Mutations at the interface of an antibody Fv with an Oscillospiraceae acylphosphatase

The Fv covers a surface of Oscillospiraceae acylphosphatase where the edge of a β-sheet runs beside a helix, close to the N-terminal segment. This surface combines exposed backbone, nonpolar side chains and several charged residues. All structures and outcomes described here come from prediction rather than experiment.

Target sequence: MPAASFLKDVYKIMRYRVKVTGMVQGVGFRYYVSQSAANLGLTGWVKNQWDASVSLEVQGSACKLEQFLKEVQYGNAFAQVDALDCKKIAEQPGESRFEIIR

Starting Fv: VH: EVQLQQSGAELVRPGALVKLSCKASGFTFTKSDMHWVKQRPEQGLEWIGRISSNKVLRIYDPKFQGKASITADTSSNTAYLQLSSLTSEDTAVYYCARDQKTDSVYTMLYWGQGTSVTVSS VL: DIQMTQSPASLSVSVGETVTITCRASENIGLLLAWYQQKQGKSPQLLVYAASKLADGVPSRFSGSGSGTQYSLKINSLQSEDFGNYYCQHFLPWDPITFGGGTKLEIK

Backbone model:
């Protein structure tokens, strides 16, 4: 963490669009992601894509997002995560859940 | 001494693709990211994105998604910037820079010499 | 995105003068601000980090200050080697990094 004078970033609400590539479909990965997000109090969604990637949007505090991205990179026992491509996107007000989208 | 050596100048046609490289040598800090920065002629600095030291996490400025792809080869200590569908707006000098954590903050302390890309019709 | 508004865009000054360059962030960046110098044809070089701390080897005539959204770089007793371009930059870990528009410092 940066010095204590930077505490505002810990509480700033942010939203990221993330594309996950690797061996990430058919291995329980979306469930793993959704549980990680829920445990961290993050909202958003996760979806398999036709190109074998997994897409997600995730929203919450910067420090919780940092932890979430570490957990996604690690993956579950069956997934192999090769890359996470992230970009910041606009917040979605009123979002209260993290959902798996089919 | 930490050094970042970038690949040579590129003269390319519109619509083409180019892949630039940036090789790090010397002592490097663990958990530092490699950044790519664009500078058009007579203009300022524009951050493109960064890649984590384990090459998995890649964060882009939204303006460059679809244009830029950042990768790395950890065995050769080399980062790459790929630019696709080139236009005249892509004519610029591209820098790699490695961050460093000093006094609990990150800065871009180490910079490559820059690679000039000229897109001409 | 956090926007960095840097002023002035250019200055024409004489050796020995004192100059101040300012940088305004669109939101509080909590001292996570750096200043870079770029001479013609060269890559940027770090001058100041954490708003006020000098990078190694930077002469003491350079100083940074500020907090919140307002930051300044001051160069006392300007030397001939100080002419060039100056950029502020924020580095909030989870935001896209942005630079100020730059300040061109020229010999009068």
């Amino acid at each position: 963490m940066p010095a204590a004078s930077f505490l505002k970033d810990v509480y700033k609400i942010m939203r990221y669009r993330v594309k996950v590539t690797g061996m990430v479909q058919g291995v329980g990965f979306r469930y793993y992601v959704s549980q990680s997000a829920a445990n961290l109090g993050l909202t958003g969604w996760v979806k398999n894509q036709w190109d074998a990637s997994v897409s997600l949007e995730v929203q919450g505090s910067a420090c919780k997002l940092e932890q979430f991205l570490k957990e996604v990179q690690y993956g579950n026992a069956f997934a192999q995560v090769d890359a996470l491509d992230c970009k910041k996107i606009a917040e979605q007000p009123g979002e209260s859940r993290f959902e798996i989208i089919r | 001494e930490v050094q970042l050596q970038q690949s040579g100048a590129e003269l390319v046609r519109p619509g083409a693709l180019v892949k630039l490289s940036c090789k790090a040598s010397g002592f490097t800090f663990t958990k530092s990211d490699m950044h790519w920065v664009k500078q058009r002629p007579e203009q300022g600095l524009e951050w493109i994105g960064r890649i984590s030291s384990n090459k998995v996490l890649r964060i882009y400025d939204p303006k460059f998604q679809g244009k830029a792809s950042i990768t790395a080869d950890t065995s050769s200590n080399t980062a790459y910037l790929q630019l696709s569908s080139l236009t005249s707006e892509d004519t610029a000098v591209y820098y790699c820079a490695r961050d460093q954590k000093t006094d609990s903050v990150y800065t871009m302390l180490y910079w490559g010499q820059g690679t000039s890309v000229t897109v001409s019709s | 995105d956090i926007q960095m508004t840097q002023s002035p865009a250019s200055l024409s000054v004489s050796v020995g003068e004192t100059v101040t360059i300012t940088c305004r962030a669109s939101e509080n960046i909590g001292l996570l601000l750096a200043w870079y110098q770029q001479k013609q044809g060269k890559s940027p070089q770090l001058l100041v980090y954490a708003a006020s701390k000098l990078a190694d080897g930077v002469p003491s005539r350079f100083s940074g200050s500020g907090s919140g959204t307002q930051y300044s770089l001051k160069i006392n007793s300007l030397q001939s080697e100080d002419f060039g371009n100056y950029y502020c930059q924020h580095f909030l870990p989870w935001d896209p990094i942005t630079f100020g528009g730059g300040t061109k410092l020229e010999i009068k």

Binder residues carry the prefix VH or VL, and unprefixed residues belong to the target. Numbering is sequential along each chain and follows no antibody scheme. In the starting model, CDR-H2 and the adjoining framework pair with the target strand at L84 and C86, while CDR-L3 reaches M14, Y16, the helix and nearby lysines. Each variant is built from and compared with the current lead, initially the starting Fv.

1. VH L57P with VH R58A is predicted to be strongly deleterious. In the current lead, VH L57 rests on L84, while VH R58 forms backbone hydrogen bonds with L84 and C86 and a salt bridge with D85. The variant cannot be placed reliably on the target. Proline may distort the strand pairing and alanine removes the charge, but their effects cannot be separated.

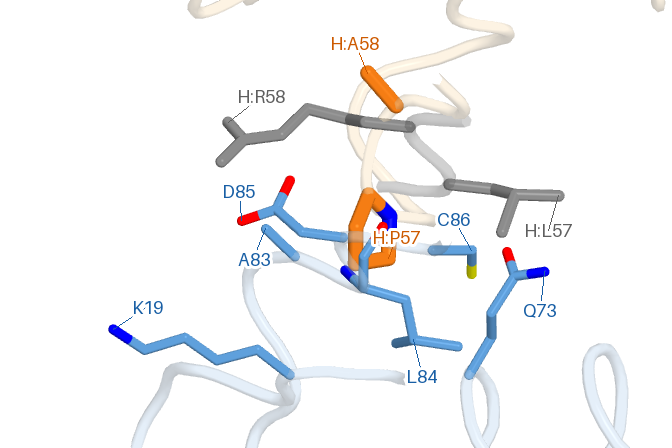
VH L57P and VH R58A, overlaid on the earlier pose near L84, D85 and C86, with old side chains gray, new ones orange and target residues blue. Dashes in these pictures mark polar contacts in a single prediction; the description keeps to bonds found in a majority of the models.

2. VL P96S underperforms in silico. The proline ring lies against K88, whereas serine finds no lasting contact, and the hydrogen bond from VH Q65 to K87 also disappears. Proline probably supplies both loop rigidity and a nonpolar surface for the lysine's hydrocarbon stem.

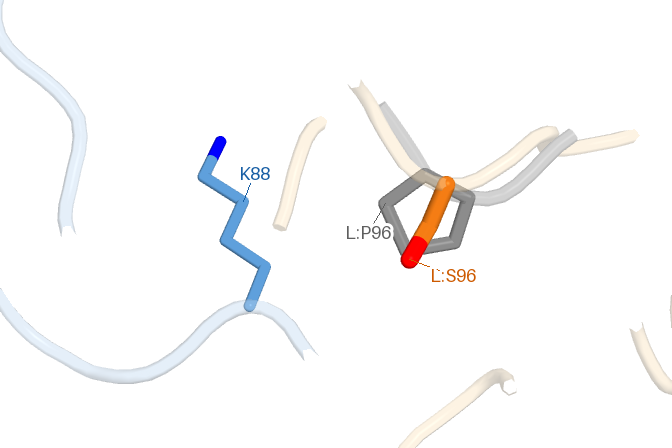
VL P96S beside target K88.

3. VL W94M is predicted to be beneficial and gives a new current lead. Methionine retains tryptophan's contacts with M14, Y16 and E66 and the backbone hydrogen bond to Y16, while exchanging L69 for A62. VL D95 also gains contact with M14. A slim, flexible side chain may fit between strand and helix more easily than a rigid indole.

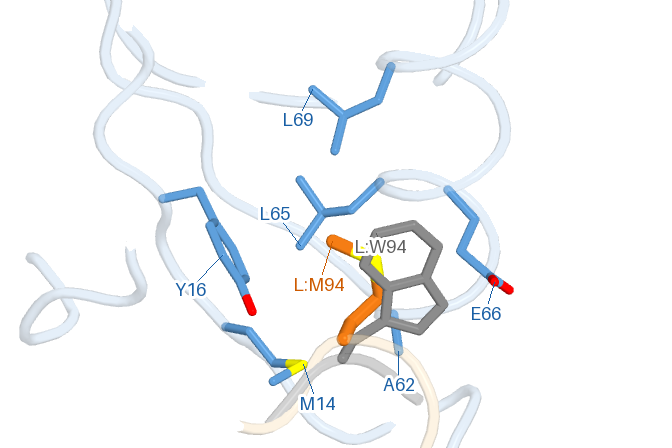
VL W94M among target M14, Y16, A62, E66 and L69.

4. Combining VH R58M with VL P96D underperforms severely in silico. VH M58 only grazes L84, lacking arginine's salt bridge and backbone bonds, and VH Y60 loses its hold on D85 and C86. VL D96 makes no stable contact, although its charge might suit K88. Both sites are disrupted, so neither mutation alone can be blamed.

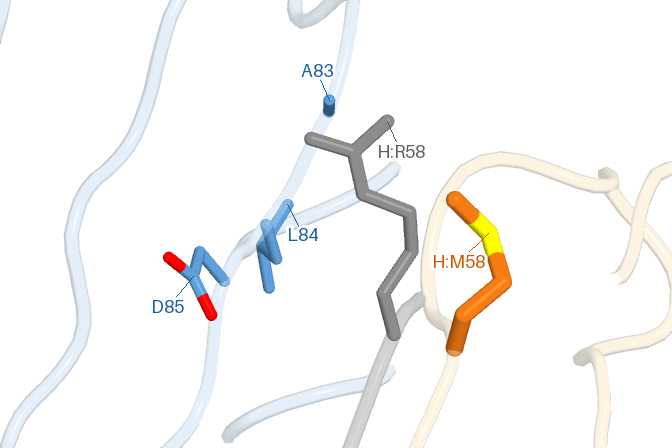
VH R58M near target A83, L84 and D85.

5. The variant carrying VH V56I and VH D103L outperforms the current lead in silico, and both mutations are carried forward. Like valine, VH I56 touches Q73, D82 and A83 and bonds to the L84 backbone. VH position 103 has no persistent target contact before or after. With no new partners, and some packing lost at VH R58 and VL D95, the contacts do not explain the gain.

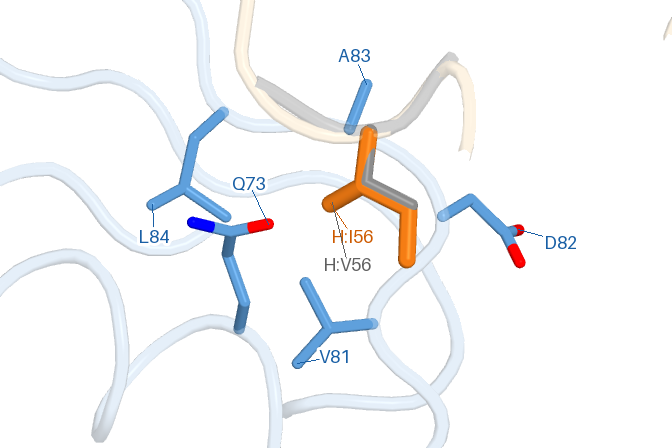
VH V56I with target Q73, D82, A83 and L84.

6. VL P93S is predicted to be deleterious. Proline only brushes M14, A62 and E66, while serine adds a hydrogen bond to E66 and VL M94 reaches L69. These additions apparently fail to offset the loss of proline, which may hold CDR-L3 in shape.

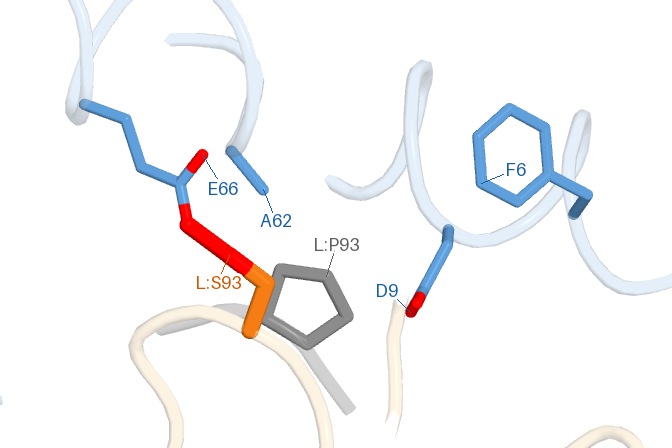
VL P93S near target F6, D9, A62 and E66.

7. In silico, VH L57M underperforms. Leucine spans L69 on the helix and L84 on the strand, but methionine keeps only L69. A branched side chain seems better suited to this space.

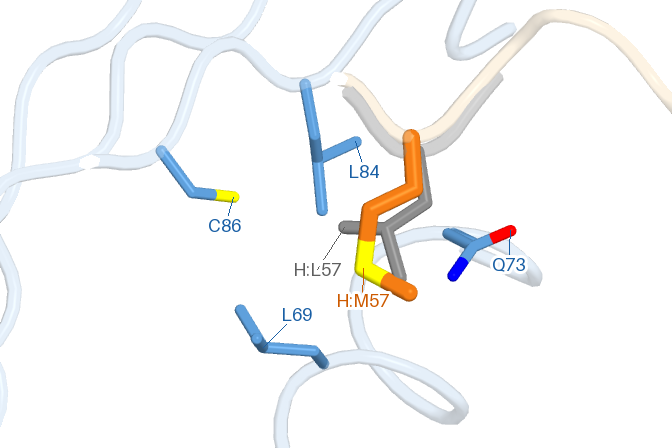
VH L57M among target L69, Q73, L84 and C86.

8. A strongly deleterious effect is predicted for VH R58F. The D85 salt bridge and the backbone bonds to L84 and C86 vanish, and the Fv adopts a different pose. Backbone pairing does not in principle require arginine, so its loss suggests that the salt bridge helps keep the strands aligned.

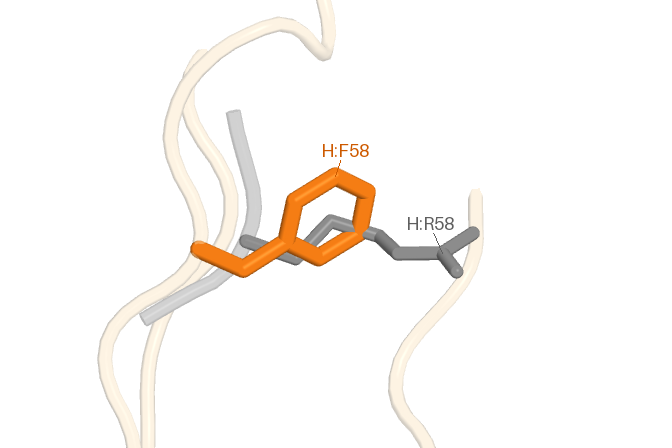
VH R58F, with the earlier binder overlaid on the new pose and no target residue near enough to draw.

9. The reversion VH I56V underperforms in silico. Valine keeps the same partners, but the hydrogen bond from VH N54 to Q73 is lost. Because VH L103 remains, this variant isolates a contribution from isoleucine, whose extra carbon may improve the fit around Q73.

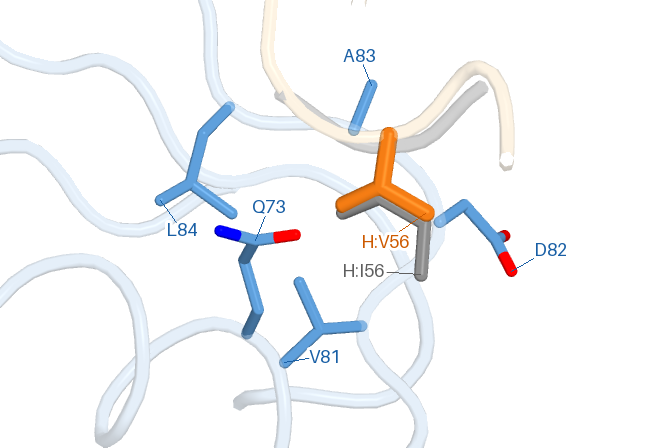
VH I56V with target Q73, D82, A83 and L84.

10. VH L57I outperforms the current lead in silico and replaces it. Isoleucine keeps L69 and trades L84 for Q73. Its β-branched shape may fit the helix better and favor the extended backbone needed for strand pairing, consistent with the poorer result for methionine.

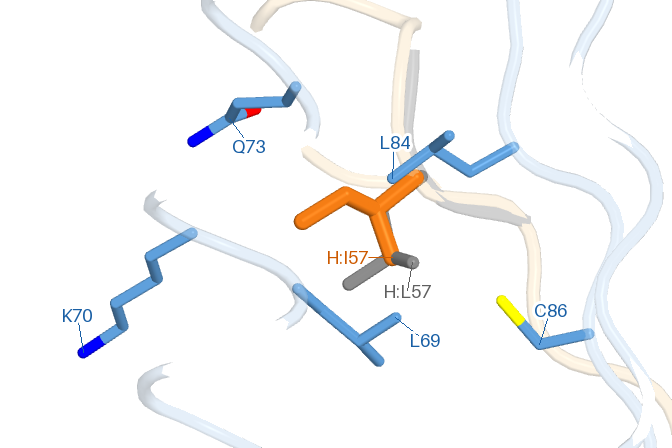
VH L57I among target L69, K70, Q73 and L84.

11. Together, VL P93V and VL D95G are predicted to be highly deleterious. Valine gains packing against F6, V10 and A62, while glycine replaces the salt bridges to K12 and K88 with a backbone hydrogen bond to Y16. A new salt bridge from VL D1 to K88 does not rescue the variant. Lost charge, a looser loop or both could be responsible.

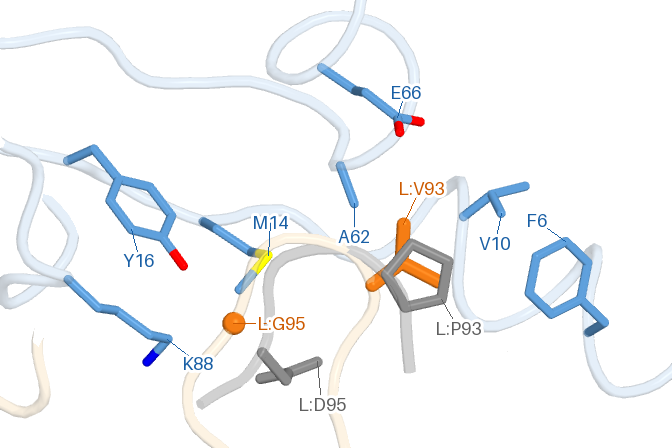
VL P93V and VL D95G near target F6, V10, Y16, A62 and K88.

12. VL M94F underperforms in silico. Phenylalanine preserves all of methionine's partners and adds L69, so lost contacts are not the explanation. Tryptophan also reaches L69 and also trails methionine, which suggests that flexibility matters more here than aromatic bulk.

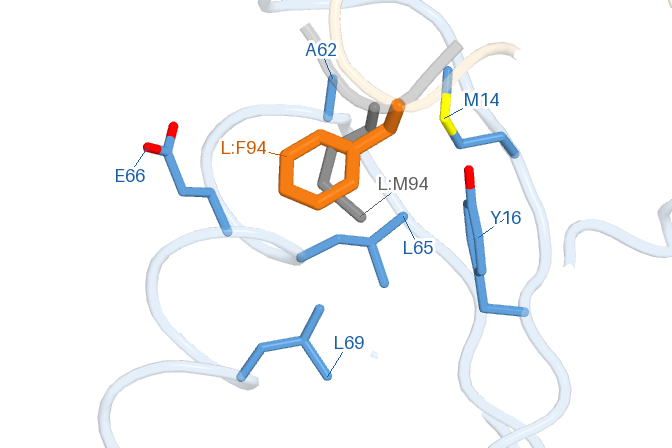
VL M94F among target M14, Y16, A62, E66 and L69.

13. VL G30Y is predicted to be neutral and is not retained. Glycine skims A4 and S5, whereas tyrosine lies against F6 and V10, and VH Y106 gains a hydrogen bond to E66. Covering more of the N-terminal segment appears to bring little.

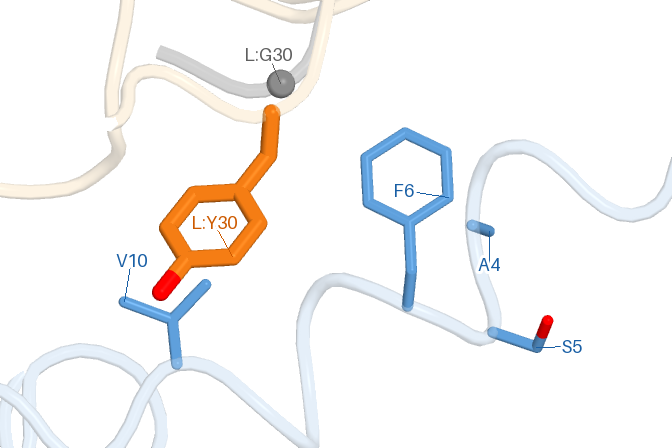
VL G30Y beside target A4, S5, F6 and V10.

14. The prediction for VL P93F is deleterious. Phenylalanine replaces proline's glancing contacts with packing against F6, V10 and A62, while VL M94 loses A62. The ring may compete with its neighbor, although loss of proline's backbone constraint would account for the serine result as well.

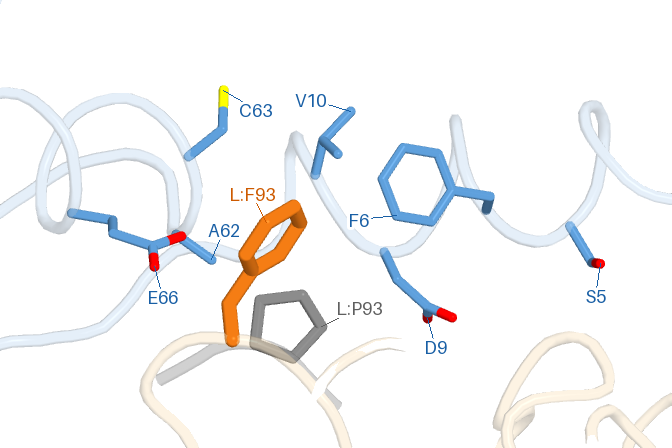
VL P93F near target F6, V10, A62 and E66.

15. VH I56M paired with VH I59F underperforms in silico. Methionine keeps Q73 and the L84 backbone bond but exchanges D82 and A83 for V81. Phenylalanine extends the contact at VH position 59 from C86 alone to Y16 and L69 as well. Either larger side chain could fit poorly along the strand, and neither is tested alone.

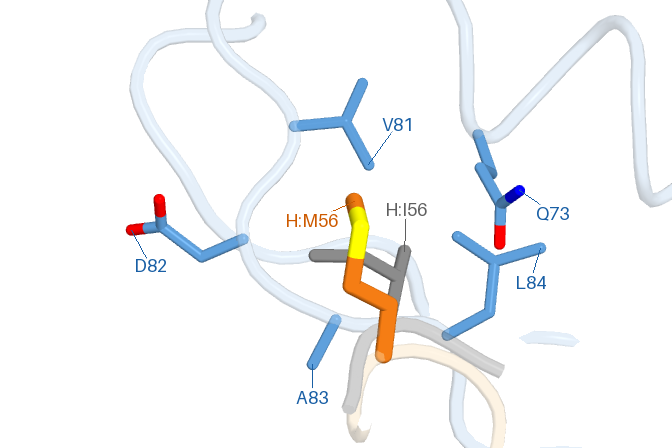
VH I56M with target Q73, V81, D82, A83 and L84.

16. VH R58Y is predicted to be strongly deleterious. Tyrosine keeps none of arginine's bonds to L84, D85 and C86. The pose shifts, and VH I57, VH I59 and VH Y60 lose their packing against L69, C86 and D85, respectively. As with phenylalanine, an aromatic ring seems unable to stand in for the charge pair.

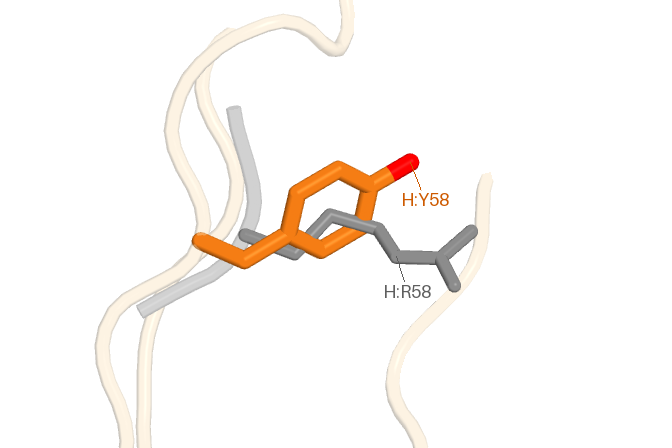
VH R58Y, with the earlier binder overlaid on the new pose and no target residue within drawing range.

The best design overall is variant 10, which carries VH V56I, VH L57I, VH D103L and VL W94M. It greatly outperforms the starting Fv in silico, and its interface is predicted with confidence.

Final Fv: VH: EVQLQQSGAELVRPGALVKLSCKASGFTFTKSDMHWVKQRPEQGLEWIGRISSNKIIRIYDPKFQGKASITADTSSNTAYLQLSSLTSEDTAVYYCARDQKTLSVYTMLYWGQGTSVTVSS VL: DIQMTQSPASLSVSVGETVTITCRASENIGLLLAWYQQKQGKSPQLLVYAASKLADGVPSRFSGSGSGTQYSLKINSLQSEDFGNYYCQHFLPMDPITFGGGTKLEIK

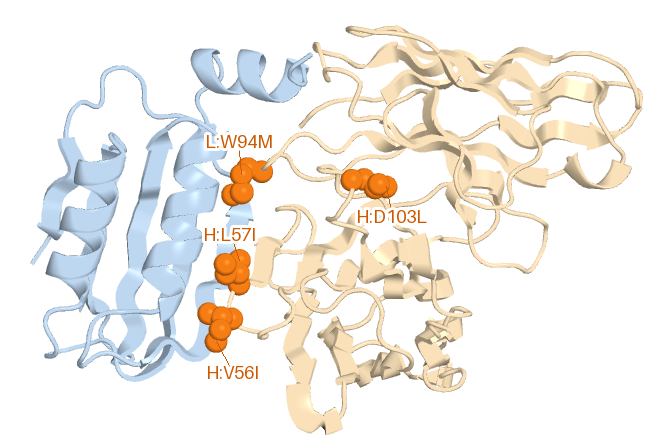
The final complex, with the target pale blue, the binder pale orange and side chains that differ from the start as orange spheres.

Against this target, the predictions favor a binder that pairs with the backbone of L84 and C86 through VH positions 56, 58 and 60. Arginine at VH 58, opposite D85, appears central, since every variant lacking it fares far worse. Isoleucine is preferred at VH 56, against Q73, D82 and A83, and at VH 57, against L69 and Q73. No benefit is established for VH L103 itself.

In CDR-L3, the predictions favor a flexible, nonpolar methionine at VL 94, among M14, Y16, A62 and E66, with prolines at VL 93 and VL 96. They also support keeping the acidic VL D95 between K12 and K88, though its removal is tested only alongside another mutation. They disfavor aromatic residues at VH 58 or VL 94, methionine at VH 57, and giving up a loop proline for extra contacts.